The target is a DNA-binding transcriptional regulator of the GntR family from Actinomycetes, possibly just one domain of it. Its site spans a helix face, a short strand leading into a basic loop, and an acidic stretch near the end of the chain.

Target sequence: MIKWEPKYRYEEVADDLRERIHSGEFPPRTAIPAIPRIMQQYEVGRNTALHAVAVLAEEGLVVIKRSQGTFVVPPEDRPA

The binder is an antibody Fv that starts as: VH: QITLKESGPTLVKPTQTLTLTCTFSGFSEDDDLDRDSWIRQPPGKALEWLASILIFDYKKYNPSLKSRLTVTKDTSKNQVVLTMTNMDPVDTATYYCARGINFYFDYWGQGTLVTVSS VL: DIQMTQSPSSLSTSVGDRVTITCRASQDIRWELAWYQQKPGKAPKLLIYDADTLESGVASRFSGSGSGTDFTFTISSLQPEDVATYFCQQHWSSPYTFGQGTKLEIK

Here is the predicted structure of the unmutated complex.
């Protein structure tokens, strides 16, 4: 039996954004929602939204472009 | 406007531990996902990336120096601290703190020369 | 580690001339290459990132091109203030390595 443990809220937001990326809602080289929109969509604070985006960036799934947004990395450019 | 300034000793002896502090100001919320990095340049030589730190304590180290390096960030003080153990004369260099997204660096401190001599 | 090799190591040319500097990566770095200018006693200044994207506030005479392993930096018309050492840097994978530099002088 696998013991269930609660996720931190930022992990839940990151997991959902990752799933939306993999489903094709955000195609490669297009932007995911900006931080204020993530806060609104998930009803979370700024620190939680930032943390979720940092998780995705550290995984190599998104890249942040200053003043332009956060963009989905093409599959061929993602870590294996 | 972001500005960065390195502080710490300018002279250390071989085997001592170097501690450098980068203090930044002009920080805005739009820059919260910038990486803070340490880069050094030996006199007349190429730049060498040492370490980077991101919000939430995500860190990367140059593998050739990883055992000697520690980077920490204190957002309440607007500071990033580099510690480098077992200094040697070959570690004599100008040490820069730098900031940017995606490991290219659009903001640099003025640099501080650290001389390691017996 | 990804080795970055610049050519030439030094260059002396005239005001108004076109300057070309090349950078070769030891493996495919896609487009993840930056170019910096460094004057004596100063920190590097970022000119170009992502191989061809000009940093804000940088003069339009500077440009970059290339992908994969072979990259080119160009000054379309050399100005006196462009005397400096120029470095490439890959930002594809750790450790984020720099080229040895190209020293640019005016005849």
């Amino acid at each position: 039996m696998i013991k269930w443990e609660p996720k931190y809220r930022y992990e839940e937001v990151a997991d959902d954004l990752r799933e939306r990326i993999h489903s094709g809602e955000f195609p490669p080289r297009t932007a995911i929602p900006a931080i204020p929109r993530i806060m609104q969509q998930y009803e979370v604070g700024r620190n939680t939204a930032l943390h979720a985006v940092a998780v995705l960036a550290e995984e190599g799934l998104v890249v942040i472009k200053r003043s332009q947004g956060t963009f989905v990395v093409p599959p061929e450019d993602r870590p294996a | 406007q972001i500005t960065l300034k390195e502080s710490g000793p300018t002279l250390v002896k071989p085997t001592q531990t170097l501690t450098l502090t980068c203090t930044f100001s002009g920080f805005s919320e739009d820059d919260d996902l910038d990486r803070d990095s340490w880069i050094r340049q030996p006199p007349g030589k190429a730049l060498e990336w040492l370490a980077s730190i991101l919000i939430f304590d995500y860190k990367k180290y140059n593998p050739s120096l990883k055992s000697r390096l520690t980077v920490t960030k204190d957002t309440s003080k607007n500071q990033v601290v580099l510690t480098m153990t077992n200094m040697d004369p070959v570690d004599t260099a100008t040490y820069y703190c730098a900031r940017g997204i995606n490991f290219y660096f659009d903001y640099w401190g003025q640099g501080t020369l650290v001389t390691v001599s017996s | 580690d990804i080795q970055m090799t610049q050519s030439p190591s030094s260059l002396s040319t005239s005001v108004g001339d076109r300057v070309t500097i090349t950078c070769r990566a030891s493996q495919d770095i896609r487009w993840e290459l930056a170019w910096y200018q460094q004057k004596p006693g100063k920190a590097p200044k970022l000119l170009i990132y992502d191989a061809d994207t000009l940093e804000s506030g940088v003069a339009s005479r500077f440009s970059g091109s290339g992908s994969g392993t072979d990259f080119t930096f160009t000054i379309s018309s050399l100005q006196p203030e462009d005397v400096a050492t120029y470095f490439c840097q890959q930002h594809w994978s750790s450790p984020y390595t720099f080229g040895q530099g190209t020293k640019l002088e005016i005849k």

HC and LC mark the binder's heavy and light chains, and residues with neither prefix belong to the target. Numbering runs sequentially along each chain and follows no antibody scheme. All structures and outcomes here are computed, not measured in a laboratory. Each design is compared with the baseline, meaning the best design up to that point.

HC N102, in CDR-H3, rests against V63 and hydrogen-bonds to the backbone of I64 in the target's strand. Is binding lost with HC N102L?

Prediction: Yes, modelled binding declines sharply. The variant cannot be placed reliably on the target, so its contacts are unknown. A small polar residue may suit this exposed strand edge better than a hydrophobic one.

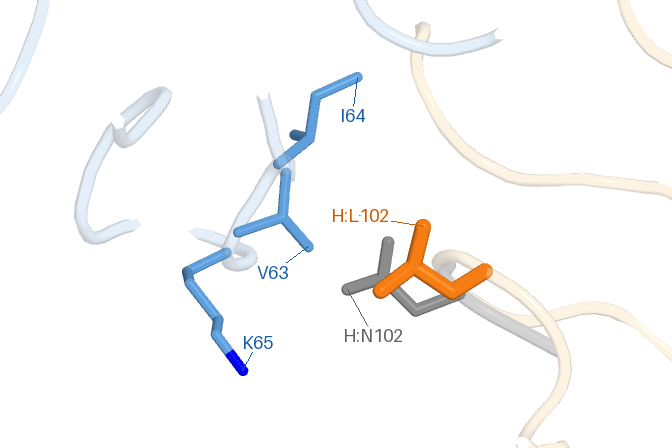
HC N102L is overlaid on the earlier pose near target V63, I64 and K65, with the old side chain gray, the new one orange and target residues blue. Here and below, any dashes link polar atoms that lie close in one sampled model; only those that persist from model to model count as bonds in the text.

HC D106, also in CDR-H3, forms a salt bridge with R66. Does HC D106E give the target a stronger partner than the baseline?

Prediction: Yes, a stronger partner is expected, and the mutation joins the baseline. The salt bridge remains. Elsewhere, HC Y58 gains a hydrogen bond and packing with H51, and LC W92 reaches R78, while LC R30 stops packing against D77. Glutamate's extra methylene may preserve the charge pair while letting the other loops settle better.

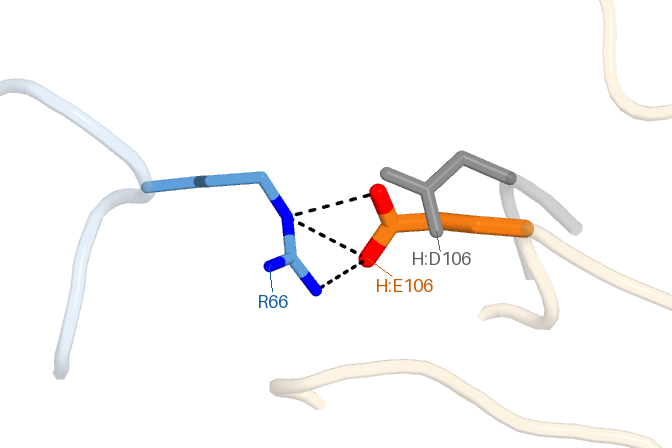
HC D106E is shown beside target R66.

HC E106 now holds that salt bridge to R66. What is the consequence of HC E106W for binding?

Prediction: Reduced binding in the model. Tryptophan lies against R66 but cannot pair with its charge, and the bridge from HC D34 to R66 disappears too. This arginine seems better served by acidic partners than by an aromatic surface.

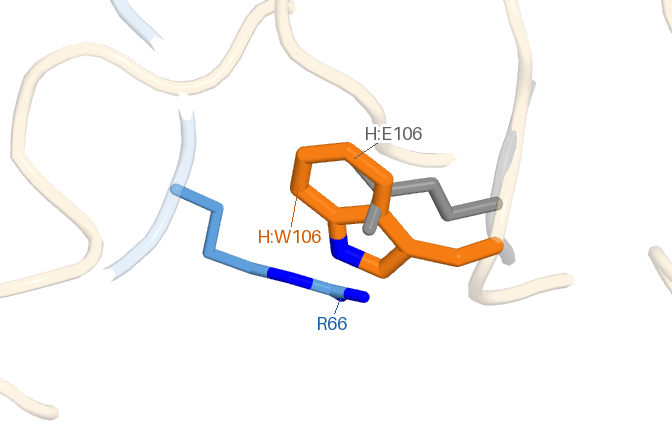
HC E106W is shown beside target R66.

HC D30, in CDR-H1, only grazes R46. What would you expect HC D30Y to do to binding strength, if anything?

Prediction: Probably weaken it. Tyrosine makes equally little contact with R46, so the contacts do not explain the result. One possibility is that negative charge helps at a distance, given the target's nearby basic residues.

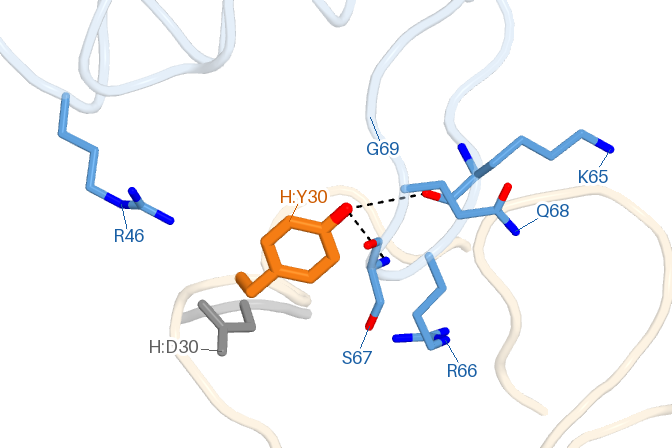
HC D30Y is shown with target R46 and the stretch from K65 to G69.

HC F56, in CDR-H2, lies against L50 and H51 on the helix. Is a colleague right to think that HC F56V binds more poorly than the baseline?

Prediction: Yes, computed binding is poorer. Valine keeps no lasting contact, and the binder repositions, bringing HC L54 onto L50 and HC I55 onto N47 and H51. HC L54 leaves E58, and the hydrogen bonds from HC Y58 to H51 and from the HC E29 backbone to R46 are lost. Valine probably cannot replace the ring's broad surface.

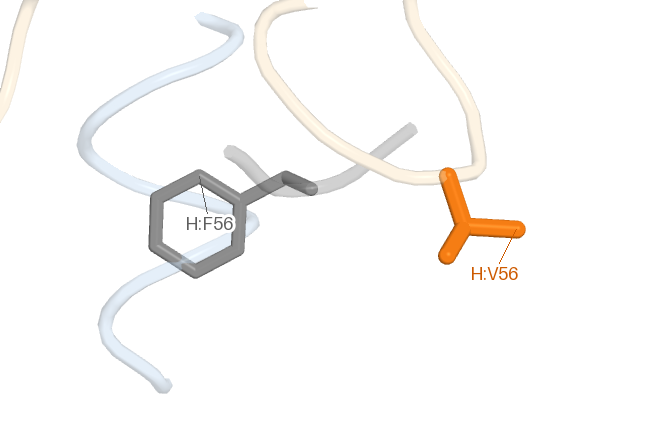
HC F56V is shown with the old binder overlaid on the new pose and no target residue near enough to draw.

LC R30, in CDR-L1, forms a salt bridge with D77 and a hydrogen bond to the E76 backbone. Does LC R30H impair binding?

Prediction: Yes, predicted binding is impaired. Histidine touches D77 and hydrogen-bonds to it, but both original interactions are gone, and LC W92 loses R78 and P79. Being shorter and mostly neutral, histidine is likely a poorer match for this acidic loop.

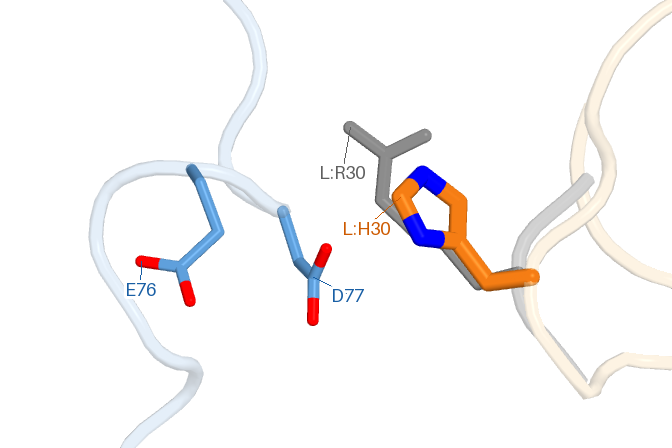
LC R30H is shown with target E76 and D77.

Is binding lost with HC F56L, which puts leucine in place of the ring that covers L50 and H51?

Prediction: Yes, modelled binding falls steeply. No dependable pose emerges, so contacts cannot explain why leucine fares worse than valine. Hydrophobic character alone appears insufficient here.

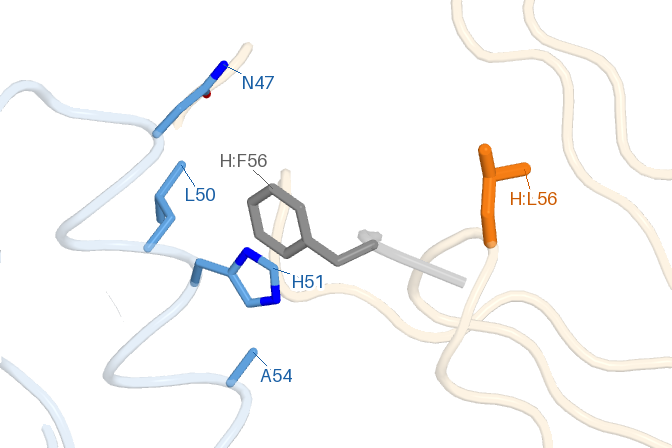
HC F56L is overlaid on the earlier pose near target N47, L50, H51 and A54.

HC F56M trades the same ring, resting on L50 and H51, for a long, flexible side chain. Does it give the target a stronger partner?

Prediction: No, a weaker one is expected. Methionine finds no stable contact, and the binder shifts, with HC L54 and HC I55 meeting the helix as they do in the valine design. HC L54 leaves E58, and the hydrogen bonds from HC Y58 to H51 and LC R30 to E76 vanish. Together, these substitutions suggest that a flat aromatic ring helps hold the pose.

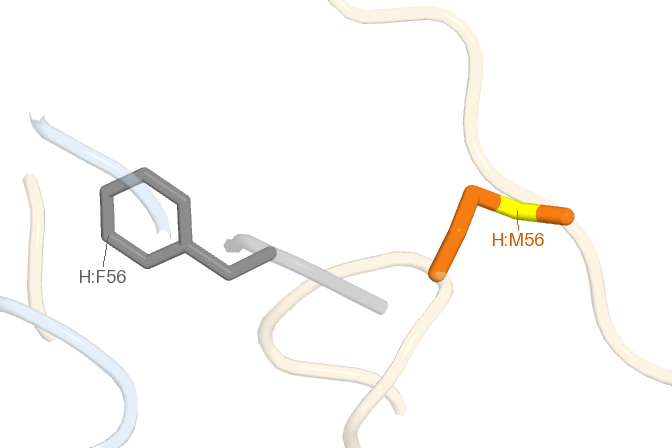
HC F56M is shown with the old binder overlaid on the new pose and no target residue within drawing range.

HC Y58, in CDR-H2, hydrogen-bonds to H51 and lies across H51, A54 and E58. How would you summarise the effect of HC Y58V?

Prediction: Reduced binding is expected. Valine retains only the E58 contact. HC L54 moves from E58 to A54, HC L33 also reaches A54, and HC I55 meets L50. These adjustments apparently fail to make up for tyrosine's reach and hydrogen bond.

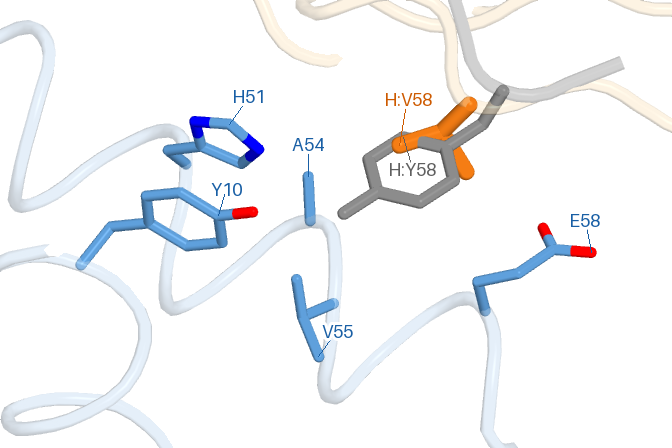
HC Y58V is shown with target Y10, H51, A54, V55 and E58.

HC L33, in CDR-H1, sits on the hydrophobic patch formed by L50, V53 and I64. What is HC L33Y likely to do to binding strength?

Prediction: Probably weaken it. Tyrosine keeps those contacts, adds A54 and hydrogen-bonds to the L50 backbone, while LC R30 gains packing against D77. However, HC E29 loses its backbone hydrogen bond to R46, and LC W92 leaves R78 and P79. The larger ring may gain locally while disturbing the fit elsewhere.

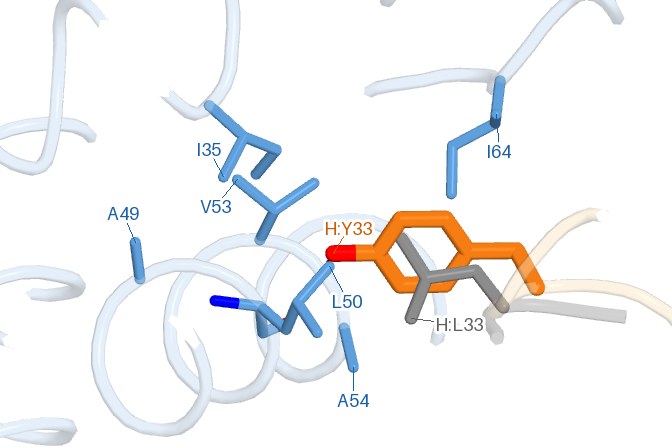
HC L33Y is shown among target I35, A49, L50, V53, A54 and I64.

HC Y58N replaces the tyrosine that bonds to H51 and covers A54 and E58. Is it true, as a colleague suspects, that this design binds more poorly?

Prediction: Yes, far more poorly in the model. Asparagine loses H51 and scarcely reaches A54 or E58, although HC L54 picks up A54. Like valine, it is probably too short, and it also offers less nonpolar surface to the helix.

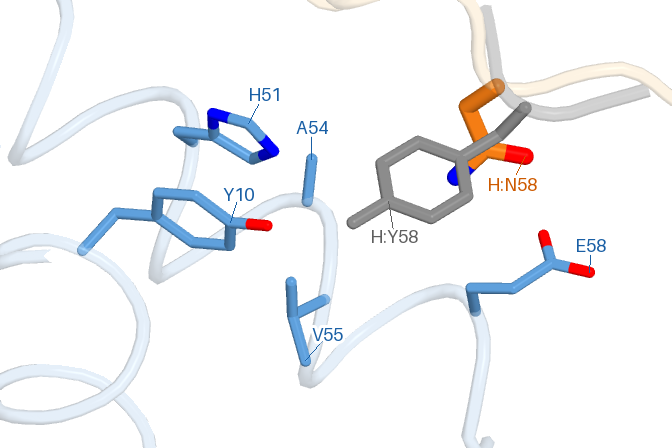
HC Y58N is shown with target Y10, H51, A54, V55 and E58.

In the current baseline, HC N102 meets the target through its hydrogen bond to the I64 backbone. Does HC N102Y impair binding?

Prediction: Yes, predicted binding is severely impaired. Yet the hydrogen bond persists, tyrosine touches V63, and packing appears between HC E29 and R46 and between HC L33 and A54. The contacts do not account for the drop, though a bulkier, less polar residue may be hard to accommodate beside the strand.

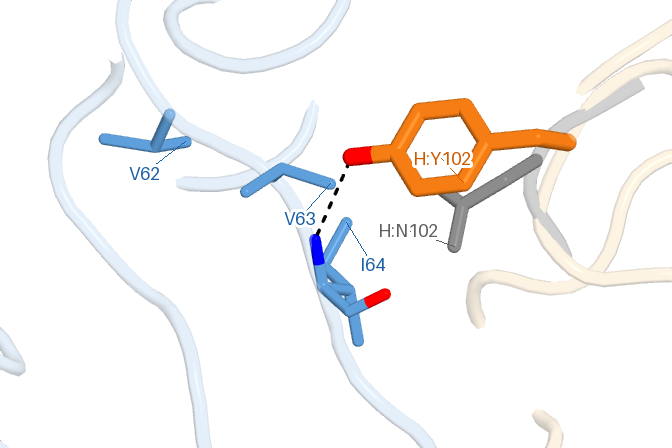
HC N102Y is shown alongside target V62, V63 and I64.

HC I101, in CDR-H3, leans on I64 in the baseline. Is binding lost with HC I101L?

Prediction: No, modelled binding improves, and the mutation is carried forward. Leucine contacts K65 and R66 as well as I64, and HC F56 reaches A54. Moving the side chain's branch one carbon outward probably lets the same volume lie more fully along the strand.

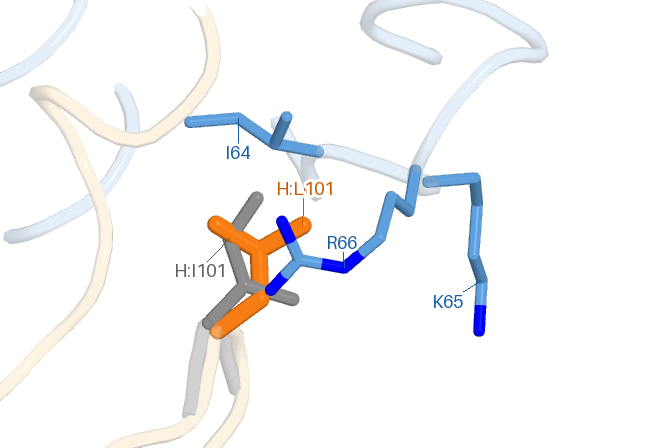
HC I101L is shown alongside target I64, K65 and R66.

LC E32, in CDR-L1, has no consistent contact with the target. Could you check whether LC E32R makes a stronger partner than the baseline?

Prediction: Yes, a stronger partner is predicted, and this mutation is kept too. Arginine hydrogen-bonds to the D77 backbone and LC R30 settles against E76, while HC F56 gives up A54. Reversing the charge plausibly replaces repulsion from the acidic loop with attraction, although no new salt bridge appears.

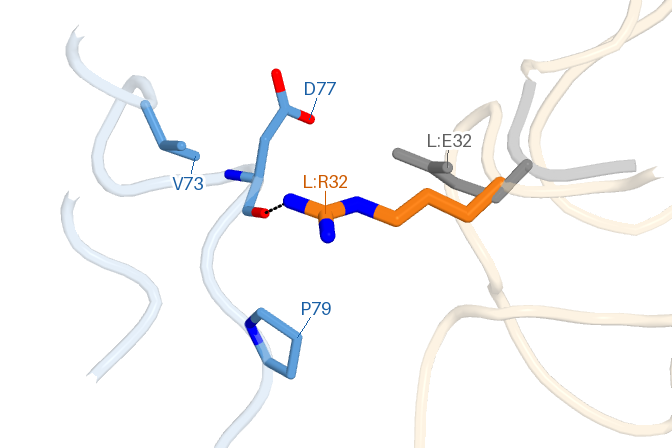
LC E32R is shown with target V73, D77 and P79.

HC N102 still hydrogen-bonds to the I64 backbone in this baseline. What does HC N102I mean for binding?

Prediction: Greatly reduced binding in the model. The pose changes, and isoleucine touches A57 instead of bonding to I64. HC F56 leaves L50 and H51, and HC L54 leaves E58, while HC I55 meets N47 and H51 and HC Y58 hydrogen-bonds to E58. As with leucine and tyrosine, the likely problem is the loss of a compact polar residue at the strand edge.

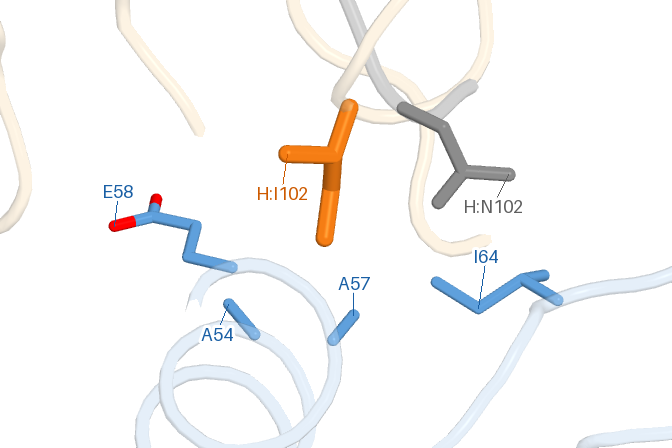
HC N102I is shown with the old binder overlaid on the new pose, near target A54, A57, E58 and I64.

LC R30 now rests against E76, bonds to its backbone and forms a salt bridge with D77. What would you expect LC R30L to do to binding strength?

Prediction: Probably weaken it greatly. Leucine merely lies against D77, with neither salt bridge nor hydrogen bond. Histidine's milder loss, though against an earlier baseline, fits the idea that this loop favors polar partners, especially positively charged ones.

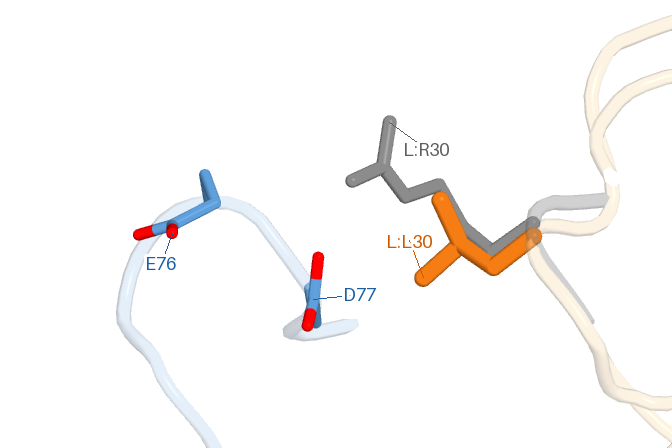
LC R30L is shown with target E76 and D77.

Which design ranks highest overall?

It is HC D106E + HC I101L + LC E32R. It is predicted to bind far better than the starting design, with moderate confidence in the modelled interface.

Its sequence is: VH: QITLKESGPTLVKPTQTLTLTCTFSGFSEDDDLDRDSWIRQPPGKALEWLASILIFDYKKYNPSLKSRLTVTKDTSKNQVVLTMTNMDPVDTATYYCARGLNFYFEYWGQGTLVTVSS VL: DIQMTQSPSSLSTSVGDRVTITCRASQDIRWRLAWYQQKPGKAPKLLIYDADTLESGVASRFSGSGSGTDFTFTISSLQPEDVATYFCQQHWSSPYTFGQGTKLEIK

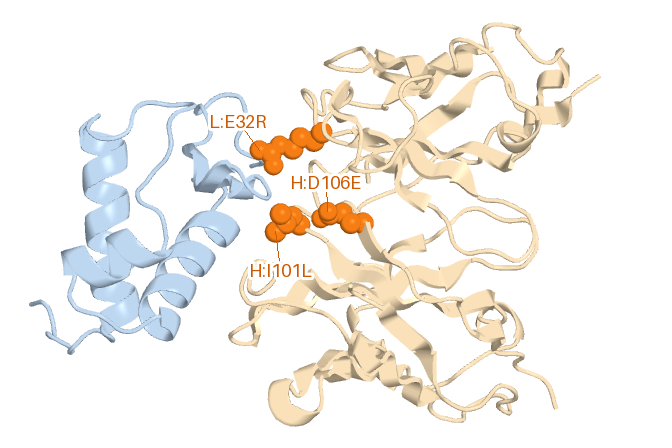
The whole complex is shown with the target pale blue, the binder pale orange and the side chains of HC D106E + HC I101L + LC E32R as orange spheres.

What does this target want from a binder?

The predictions favor complementary charges around a hydrophobic center. Acidic HC D31, HC D34 and HC E106 surround R66, with glutamate preferred to aspartate or tryptophan at HC 106. The acidic loop at E76 and D77 favors arginine at both LC 30 and LC 32. Salt bridges from HC D32 to R46, HC R35 to E58 and LC D50 to K65 also support the modelled interface, as do LC W31 and LC W92 against the acidic loop, though no mutation tests them.

In the center, the predictions favor aromatic rings along the helix, with phenylalanine at HC 56 and tyrosine at HC 58. They prefer leucine at HC 33 and HC 101, both touching I64, and asparagine at HC 102 beside the strand backbone.

They argue against hydrophobic or bulky replacements at HC 102, losing either of those CDR-H2 rings, putting tyrosine at HC 30 or HC 33, and removing the charge at LC 30 or HC 106. Extra local contacts do not reliably bring a better prediction, so each mutation is best judged across the whole interface.